# Nanobody binding around an exposed tyrosine loop on a RimI-like acetyltransferase

The residue to notice first on this target is a tyrosine in a short loop between two strand segments, because so much of the nanobody gathers around it. The target is a ribosomal protein S18 acetylase RimI-like enzyme from Pseudomonadota; RimI enzymes acetylate ribosomal protein S18. Nothing below was measured: the structures were modelled, and each effect was judged by comparing how a structure prediction model scored the interfaces.

Target sequence: MASPTDVRTDLSIRLANADDDDFILGLVGRFVEFELPPWRRRGECAQGIRNDIERHLAEQPPGSHIFVAENADGERVGFLHLQFVIDYFTSAQNCHISDLAVAPAFDGQGIGAALLAHAEAWARAHHCRHLTLAVFPGNTRARALYERHGFGIDVLRMAKPVR

Starting nanobody: QVQLQESGGGLVQAGGSLRLSCTTSGLNLDNVVLSWFRQAPGEEREFVGAIRTLGGTIDYADSVKGRFTISRDNAKNTFYLQMNSLKTEDTAVYYCAAGLPDPDLGIFRLDYWGQGTQVTVSS

Predicted complex (target, then binder):
């Protein structure tokens, strides 16, 4: 199929408000639900992710936008956190996906793809040159979604224990 | 405390020129990005251009390329946006923003923002 089919008329994607904070923070576990490298402690990663999201919910910095997806029944099914950033090498504006999560009860319904389509439309509307993200290597489901939607590896960050 | 302050806005006729300034304080400028954004009424903020202090790499939005120039003073605490050949669609509040590098993600985050200065271009 030559045309994208990710636009959903049964989902509403809107800017988050304060009533969404508990929903958003309740999904932090989704970012660490897969195999992590042996030197990463799950609790520390989850706490770091939670702290960053809490700061953006509280401070609402310009250029940082959190969206919530709702289904036709009015249930919140996922969220998307986008930030405008400047490329380290070119000084071009990019749109960075800081967080993308689907509520577990709604897995497998194309909601992740719909959130990505929203991110791409948002980036295009703001004349960003790239849509960027980082993903843990063990998050194979998210990596497969991103690869199907045209993401390629930009830079690999590697580590090894010392001693 | 990091502070950014824009100045130099005002009313100018189409075809004219204006220079905006962004004065920084409380920020180590050795390796940061400074960016200009603008926001017209009822619109989201729009990228105008950015300069990286280390190495001087600059990018501009396509809509302003060739008309606007970002520069920095010899004292390195003030940045400028020279706007030439102004059009009515350039009317907006202009903001400077600055940020530190996150090399692991290959980005600069835009953590610091000024309050904005109004530019109005009349026909």
């Amino acid at each position: 199929m030559a045309s994208p089919t990710d636009v959903r008329t049964d989902l509403s994607i809107r800017l988050a408000n304060a009533d969404d904070d508990d929903f958003i923070l309740g999904l932090v576990g989704r970012f660490v639900e897969f195999e992590l490298p042996p030197w990463r402690r799950r609790g520390e990663c989850a706490q770091g992710i939670r702290n960053d999201i809490e700061r953006h919910l509280a401070e609402q910095p310009p250029g940082s936008h959190i969206f919530v997806a709702e289904n036709a029944d009015g249930e919140r099914v996922g969220f998307l956190h986008l930030q405008f950033v400047i490329d380290y090498f070119t000084s071009a504006q990019n749109c960075h996906i800081s967080d993308l999560a689907v509520a577990p009860a709604f897995d497998g319904q194309g909601i992740g793809a719909a959130l990505l389509a929203h991110a791409e439309a948002w980036a295009r509307a703001h004349h960003c040159r790239h849509l960027t993200l980082a993903v843990f290597p063990g998050n194979t489901r998210a990596r497969a979604l991103y690869e199907r939607h045209g993401f390629g590896i930009d830079v690999l960050r590697m580590a090894k224990p010392v001693r | 405390q990091v502070q950014l302050q824009e100045s130099g806005g005002g009313l100018v006729q189409a075809g004219g020129s204006l220079r905006l300034s962004c004065t920084t304080s409380g920020l180590n400028l050795d390796n940061v990005v400074l960016s200009w954004f603008r926001q017209a009424p009822g619109e989201e903020r729009e990228f105008v251009g950015a300069i990286r202090t280390l190495g001087g790499t600059i990018d501009y939005a396509d809509s302003v390329k060739g008309r606007f120039t970002i520069s920095r003073d010899n004292a390195k605490n003030t940045f400028y946006l020279q706007m030439n050949s102004l059009k009515t669609e350039d009317t907006a509040v202009y903001y400077c923003a600055a940020g530190l590098p996150d090399p692991d993600l290959g980005i600069f985050r835009l953590d610091y923002w000024g309050q904005g200065t109004q530019v109005t271009v009349s026909s």

Both chains are numbered sequentially, so the nanobody numbers do not follow an antibody scheme. The tyrosine is the target's Tyr88. In the starting model, the binder's Arg52 (CDR2) and Pro101, Gly106 and Phe108 (CDR3) all touched it. Nearby, Ala50 and Leu110 packed against the target's Ile86, while Asp59 and Asp62 formed salt bridges with the target's Arg129. Each step below was compared with the incumbent, the best design up to that point.

## CDR2 and CDR3 around Ile86 and Tyr88

The first step combined Ile58Gln in CDR2 with Phe108Met in CDR3. Predicted binding was far weaker, and the incumbent stayed. Ile58 had only grazed the target's Thr90 and Ser91, but Phe108 had packed against Tyr88 and paired backbone to backbone with Ile86. The variant's modelled placement was too uncertain to show what replaced those contacts. Losing an aromatic side chain beside Tyr88 may have hurt, though the pair cannot be separated.

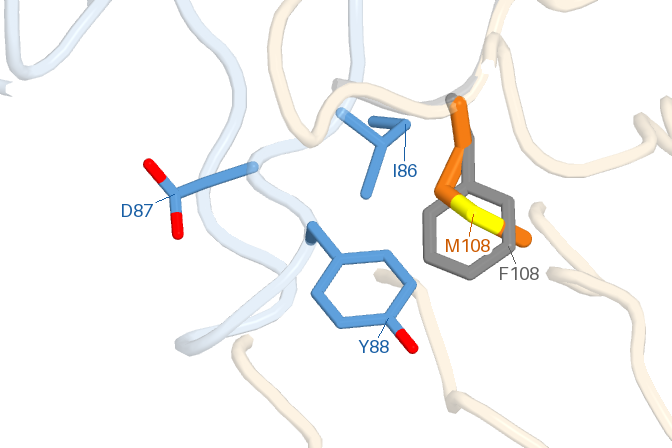
Phe108Met beside the target's Ile86, Asp87 and Tyr88, with the old side chain in gray, the new one in orange and the target's residues in blue. Throughout, dashed lines are the polar contacts of just the one model drawn; only those that persist from model to model count as bonds in the text.

Next came Ala50Phe, in CDR2. It was predicted to diminish binding severely, so it was not kept. Ala50 was a small residue resting on the target's Ile86, and the model gave no trustworthy position for the phenylalanine. The likeliest reason is bulk: a large ring replaced a single methyl group.

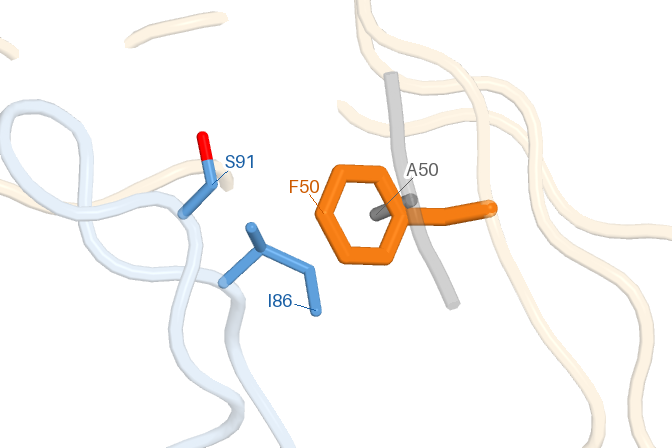
Ala50Phe, drawn with the target's Ile86 and Ser91.

Arg52Tyr + Ile58Tyr, both in CDR2, followed. Predicted binding was weaker, and the incumbent held. Arg52 had used its side chain to hydrogen-bond with Tyr88, including its backbone, while Ile58 made only marginal contact. No reliable new arrangement emerged. Loss of the arginine's hydrogen bonds is a plausible cause, but the two tyrosines arrived together.

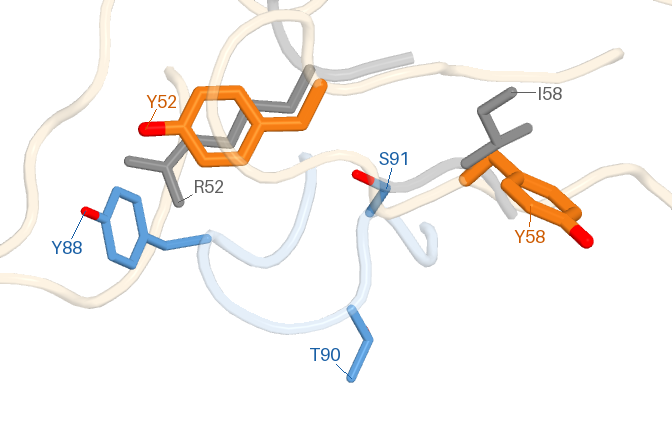
Arg52Tyr and Ile58Tyr, drawn with the target's Tyr88, Thr90 and Ser91.

## CDR3 from position 104 to 111

Ile107Leu was predicted to boost binding and became part of the incumbent. In CDR3, Ile107 had packed on the target's Val85. Leu107 kept that contact and also reached the target's His96, so the gain probably reflects the wider nonpolar contact of a differently branched side chain.

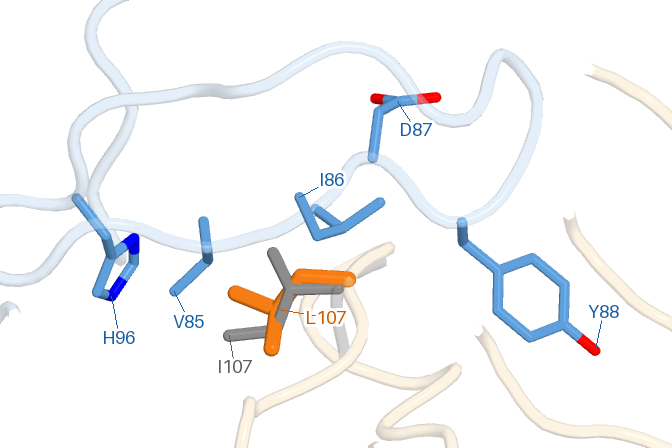
Ile107Leu, drawn with the target's Val85, Ile86, Asp87, Tyr88 and His96.

Asp104Ser + Gly106Lys, also in CDR3, came next. Predicted binding was stronger again, and both substitutions were carried forward. Ser104 exchanged a salt bridge with the target's Arg157 for a hydrogen bond. Lys106 kept the backbone pairing with Tyr88 that Gly106 had made, and its new side chain packed on Tyr88 and Phe89. Arg52 lost its hydrogen bond to the Tyr88 side chain. The added lysine contact may have outweighed these losses, but the step does not isolate it.

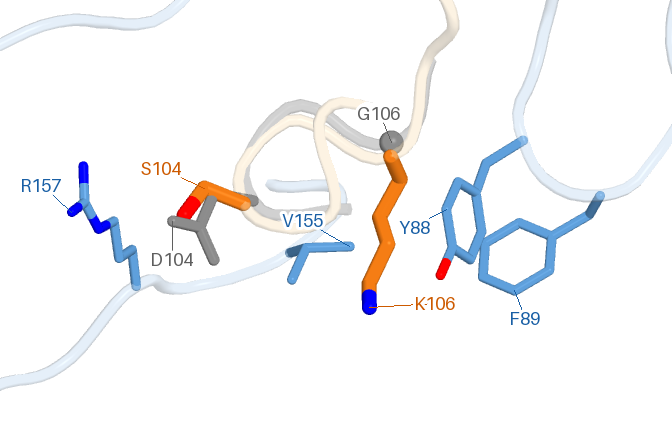
Gly106Lys and Asp104Ser, drawn with the target's Tyr88, Phe89, Val155 and Arg157.

Asp111Ile, near the end of CDR3, was predicted to weaken binding greatly and was dropped. Neither side chain held a steady contact with the target, although the binder's Ala50 lost its packing on Ile86. Those contacts do not account for so large a drop. One possibility is that an acidic residue suited the neighborhood of the target's positively charged Arg55.

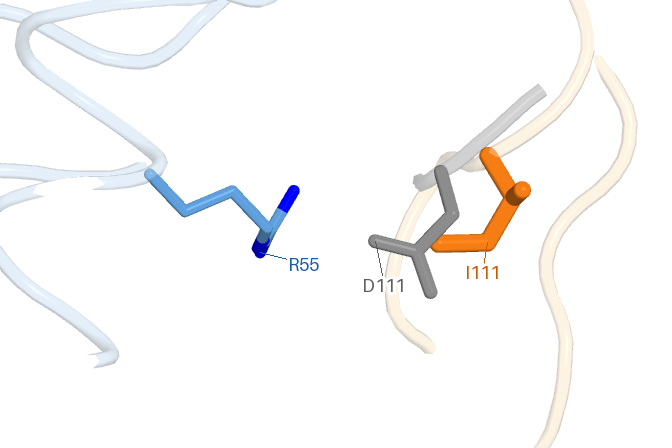
Asp111Ile, drawn with the target's Arg55.

## Position 52 and its surroundings

Arg52Trp made predicted binding much weaker, leaving the incumbent unchanged. Tryptophan still packed on the target's Tyr88 and kept the backbone hydrogen bond to Ser91. What disappeared was the side-chain hydrogen bond to the backbone of Tyr88. Apparently, aromatic packing did not make up for that polar contact.

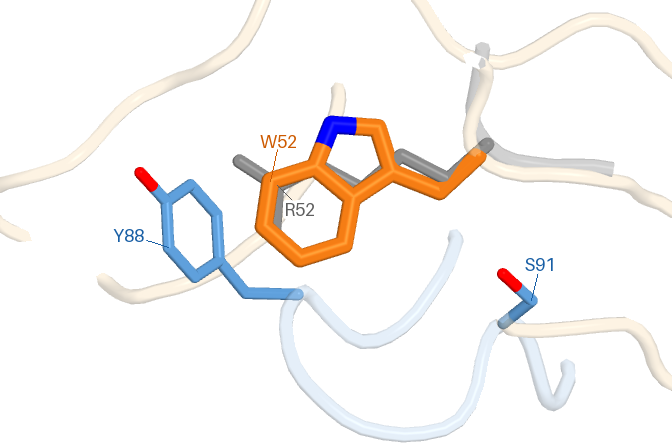
Arg52Trp, drawn with the target's Tyr88 and Ser91.

Arg52Lys, at the same position, left predicted binding about level, so the incumbent remained. Lysine retained both the packing on Tyr88 and the side-chain hydrogen bond to its backbone, though the backbone bond to Ser91 was gone. A long, positively charged side chain seemed able to do the job in either form.

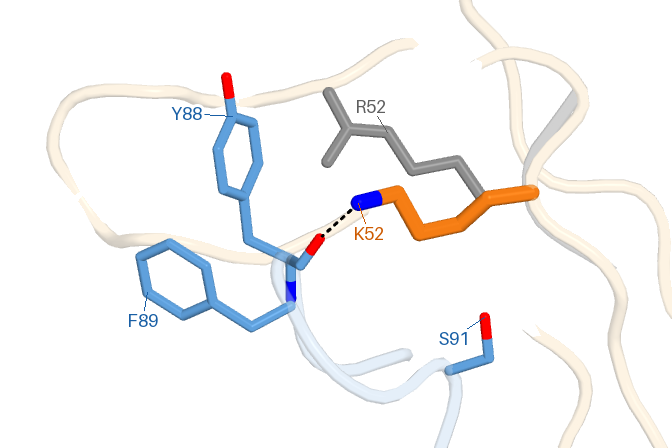
Arg52Lys, drawn with the target's Tyr88, Phe89 and Ser91.

Leu107Tyr returned to the CDR3 position changed earlier. Predicted binding was weaker, and Leu107 stayed. The tyrosine still packed on the target's Val85 and His96, and Arg52 even regained a hydrogen bond to Tyr88. The listed contacts therefore do not explain the loss; the tyrosine's extra bulk may have fitted less well.

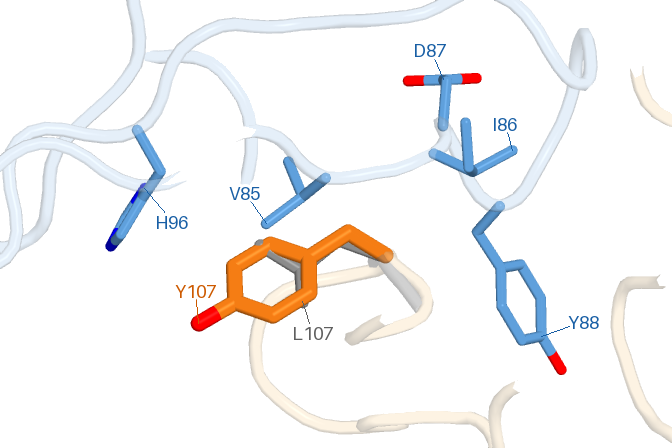
Leu107Tyr, drawn with the target's Val85, Ile86, Asp87, Tyr88 and His96.

Arg52Ser + Pro103Thr paired a CDR2 substitution with one in CDR3. Together they were predicted to diminish binding, and neither was retained. Ser52 made only slight contact with the target's Tyr88 and Ser91, whereas Thr103 still packed on Tyr88 as Pro103 had. Serine was probably too short to replace arginine's reach, but the step does not rule out a cost from Pro103Thr.

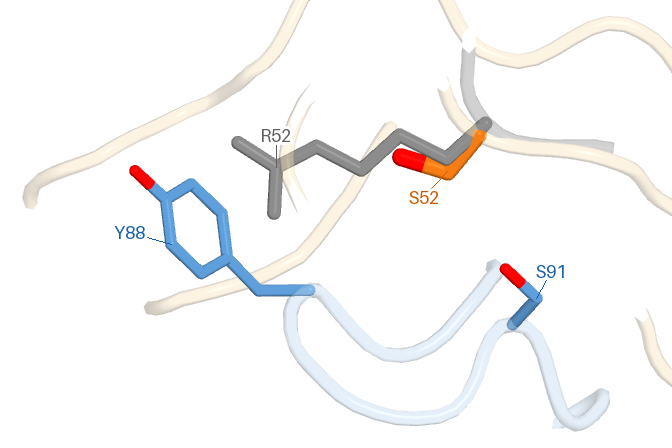
Arg52Ser, drawn with the target's Tyr88 and Ser91.

Ala50Val was a modest enlargement in CDR2, yet predicted binding fell sharply and the alanine remained. Val50 kept its contact with the target's Ile86 and added one with Ser91. Meanwhile, the binder's Thr57 lost its contacts with Thr90 and Ser91, and Asp59 no longer packed on Ala92. Even this small increase in size may have disturbed the surrounding CDR2 contacts.

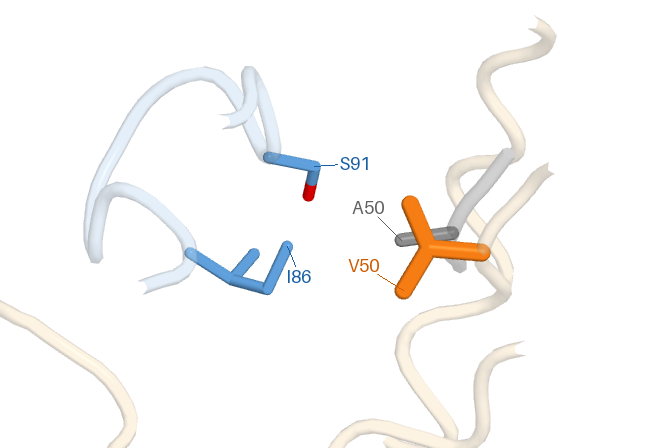
Ala50Val, drawn with the target's Ile86 and Ser91.

With Arg52Leu, predicted binding was weaker, and Arg52 kept its place. Leucine packed on the target's Phe89 and Ser91 instead of Tyr88, and it could not supply a side-chain hydrogen bond. Ala50 gained a backbone bond to Ser91 while Thr57 lost one. A nonpolar side chain seemingly could not replace the polar end of arginine.

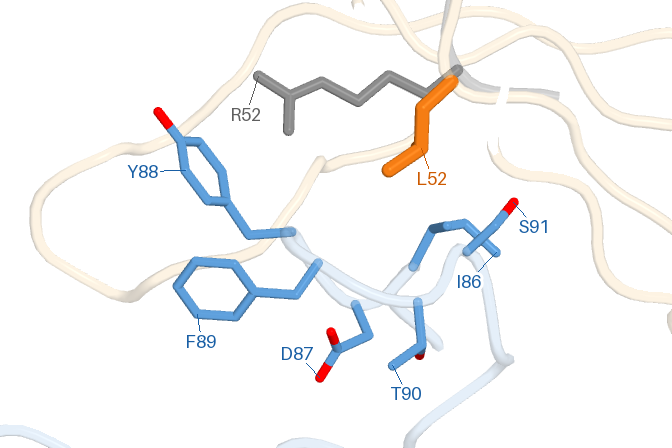
Arg52Leu, drawn with the target's Ile86, Asp87, Tyr88, Phe89, Thr90 and Ser91.

## CDR3 from Val85 to Arg157, with CDR2 alongside

Lys106Arg + Phe108Gly, both in CDR3, was predicted to reduce binding drastically, so the incumbent carried on. Lys106 had packed on the target's Tyr88 and Phe89, and Phe108 on Tyr88; both had backbone pairings too. The variant had no dependable modelled placement. Removing the whole phenylalanine side chain is a reasonable suspect, though the arginine change came with it.

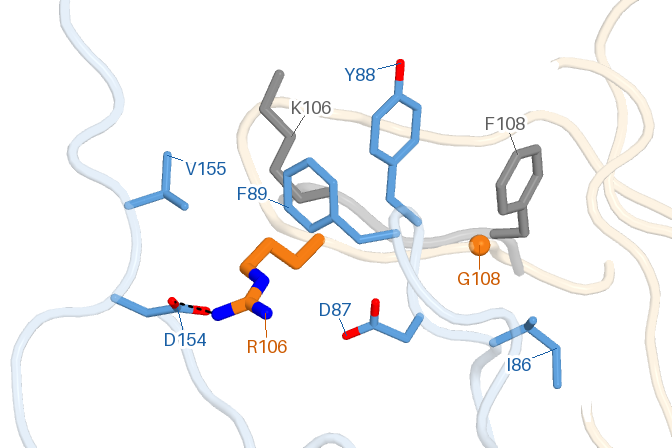
Lys106Arg and Phe108Gly, drawn with the target's Ile86, Asp87, Tyr88, Phe89, Asp154 and Val155.

Ile58Met + Leu105Phe, in CDR2 and CDR3, also gave weaker predicted binding and was set aside. Met58 remained a marginal neighbor of the target's Thr90 and Ser91. Phe105 gained packing on the target's Ala134 and Arg157, where Leu105 had made little contact, but Leu107 lost its touch on His96. Perhaps the larger ring shifted its surroundings; the separate contributions are unknown.

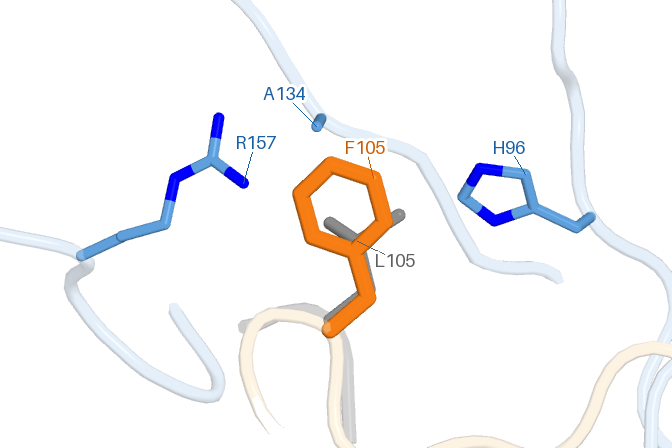
Leu105Phe, drawn with the target's His96, Ala134 and Arg157.

Ala50Leu + Pro103Ile was another CDR2 and CDR3 pair. Predicted binding was far weaker, and the incumbent survived. Leu50 packed on the target's Ile86 and Ser91, but Ile103 lost the contact Pro103 had made with Tyr88. Elsewhere, the binder's Phe47 came away from Ile86 and Gln93, and Arg52 no longer packed on Tyr88. Crowding at position 50 would fit this, without excluding a part for position 103.

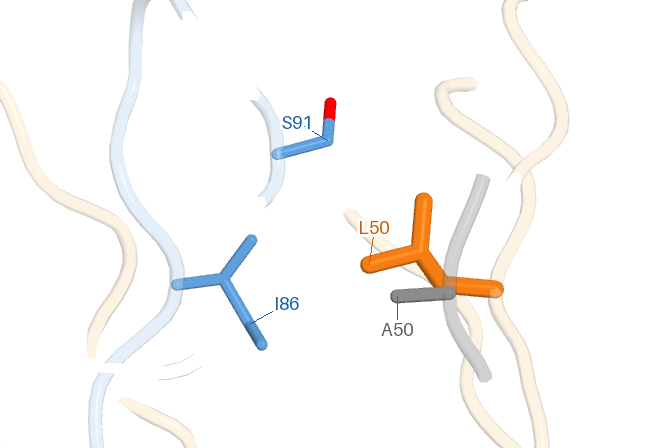
Ala50Leu, drawn with the target's Ile86 and Ser91.

Lys106Arg + Arg109Asn, in CDR3, was predicted to impair binding severely and was not adopted. Arg106 reproduced every listed contact of Lys106 with the target's Tyr88 and Phe89. Arg109 had skimmed Gln83 and His96, while Asn109 merely skimmed Val85. These contacts do not explain the size of the drop or assign it to either substitution.

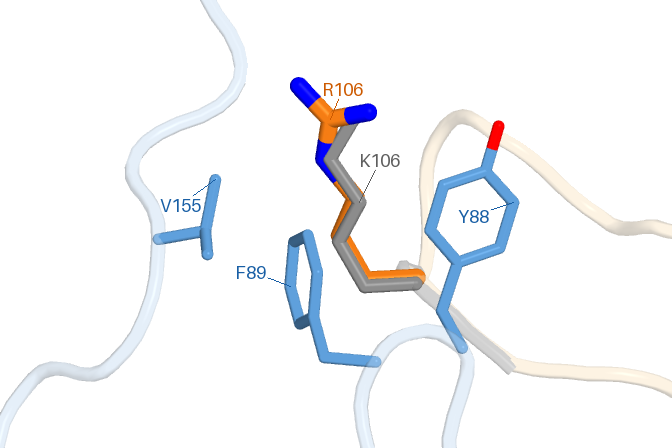
Lys106Arg, drawn with the target's Tyr88, Phe89 and Val155.

Ser104Asp + Arg109Tyr, again in CDR3, produced stronger predicted binding and became the new incumbent. Asp104 restored the salt bridge with the target's Arg157. Tyr109 packed on Gln83 and Val85, where Arg109 had made only passing contact. The broader aromatic surface may have helped, but the restored acid could have contributed as well.

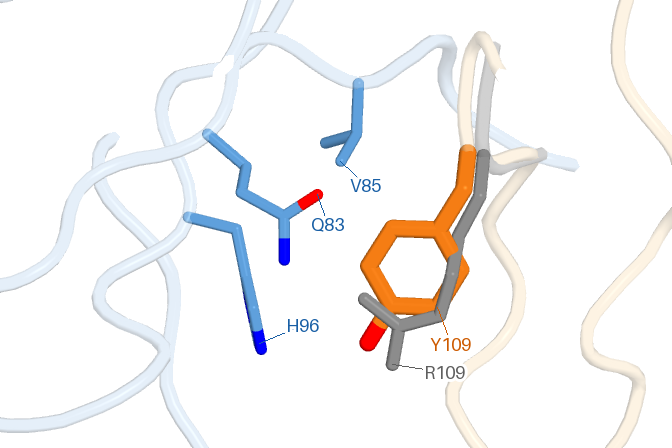
Arg109Tyr, drawn with the target's Gln83, Val85 and His96.

## The final design

That last incumbent was the overall best, with predicted binding far stronger than the starting design's. It differed from the start by Gly106Lys, Ile107Leu and Arg109Tyr; position 104 had returned to aspartate.

Final nanobody: QVQLQESGGGLVQAGGSLRLSCTTSGLNLDNVVLSWFRQAPGEEREFVGAIRTLGGTIDYADSVKGRFTISRDNAKNTFYLQMNSLKTEDTAVYYCAAGLPDPDLKLFYLDYWGQGTQVTVSS

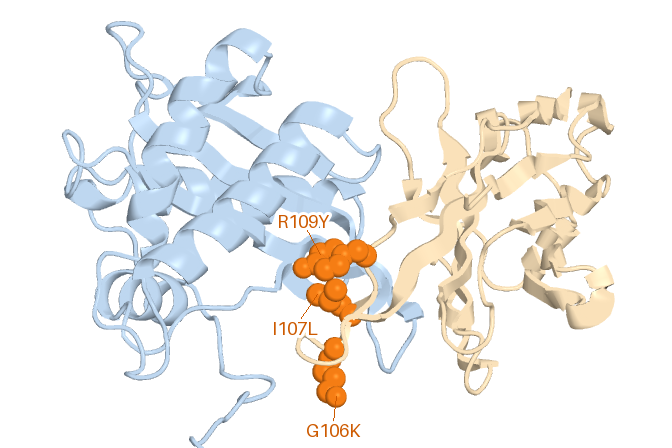
The whole final complex, with the target in pale blue, the binder in pale orange and the side chains that differ from the start as orange spheres.

## What this target wants from a binder

The predictions favor a long, basic side chain at binder position 52, where arginine and lysine were about equal and both hydrogen-bonded to the backbone of the target's Tyr88. Tryptophan and leucine did worse alone, as did tyrosine and serine in pairs. At position 50, beside the target's Ile86, they favor alanine: valine and phenylalanine were much worse alone, and leucine was too in a pair.

In CDR3, leucine at 107 was favored over both isoleucine and tyrosine against Val85 and His96. Phenylalanine at 108 looks worth keeping, though its replacements were only tried in pairs. Lysine at 106 and tyrosine at 109 belong to the best design, but neither was tested alone. Position 104 accepted serine or aspartate opposite Arg157, each in a winning pair, so their ranking is open.

Charge deserves attention too. The final model placed Asp59 and Asp62 against the target's Arg129, Asp104 against Arg157 and Asp111 against Arg55; replacing Asp111 with isoleucine was costly. The binder's Lys65 sat near Arg129 with like charge, an untested possible weak point. Overall, the predictions advise against bulk at 50, loss of the basic side chain at 52 and loss of the acid at 111.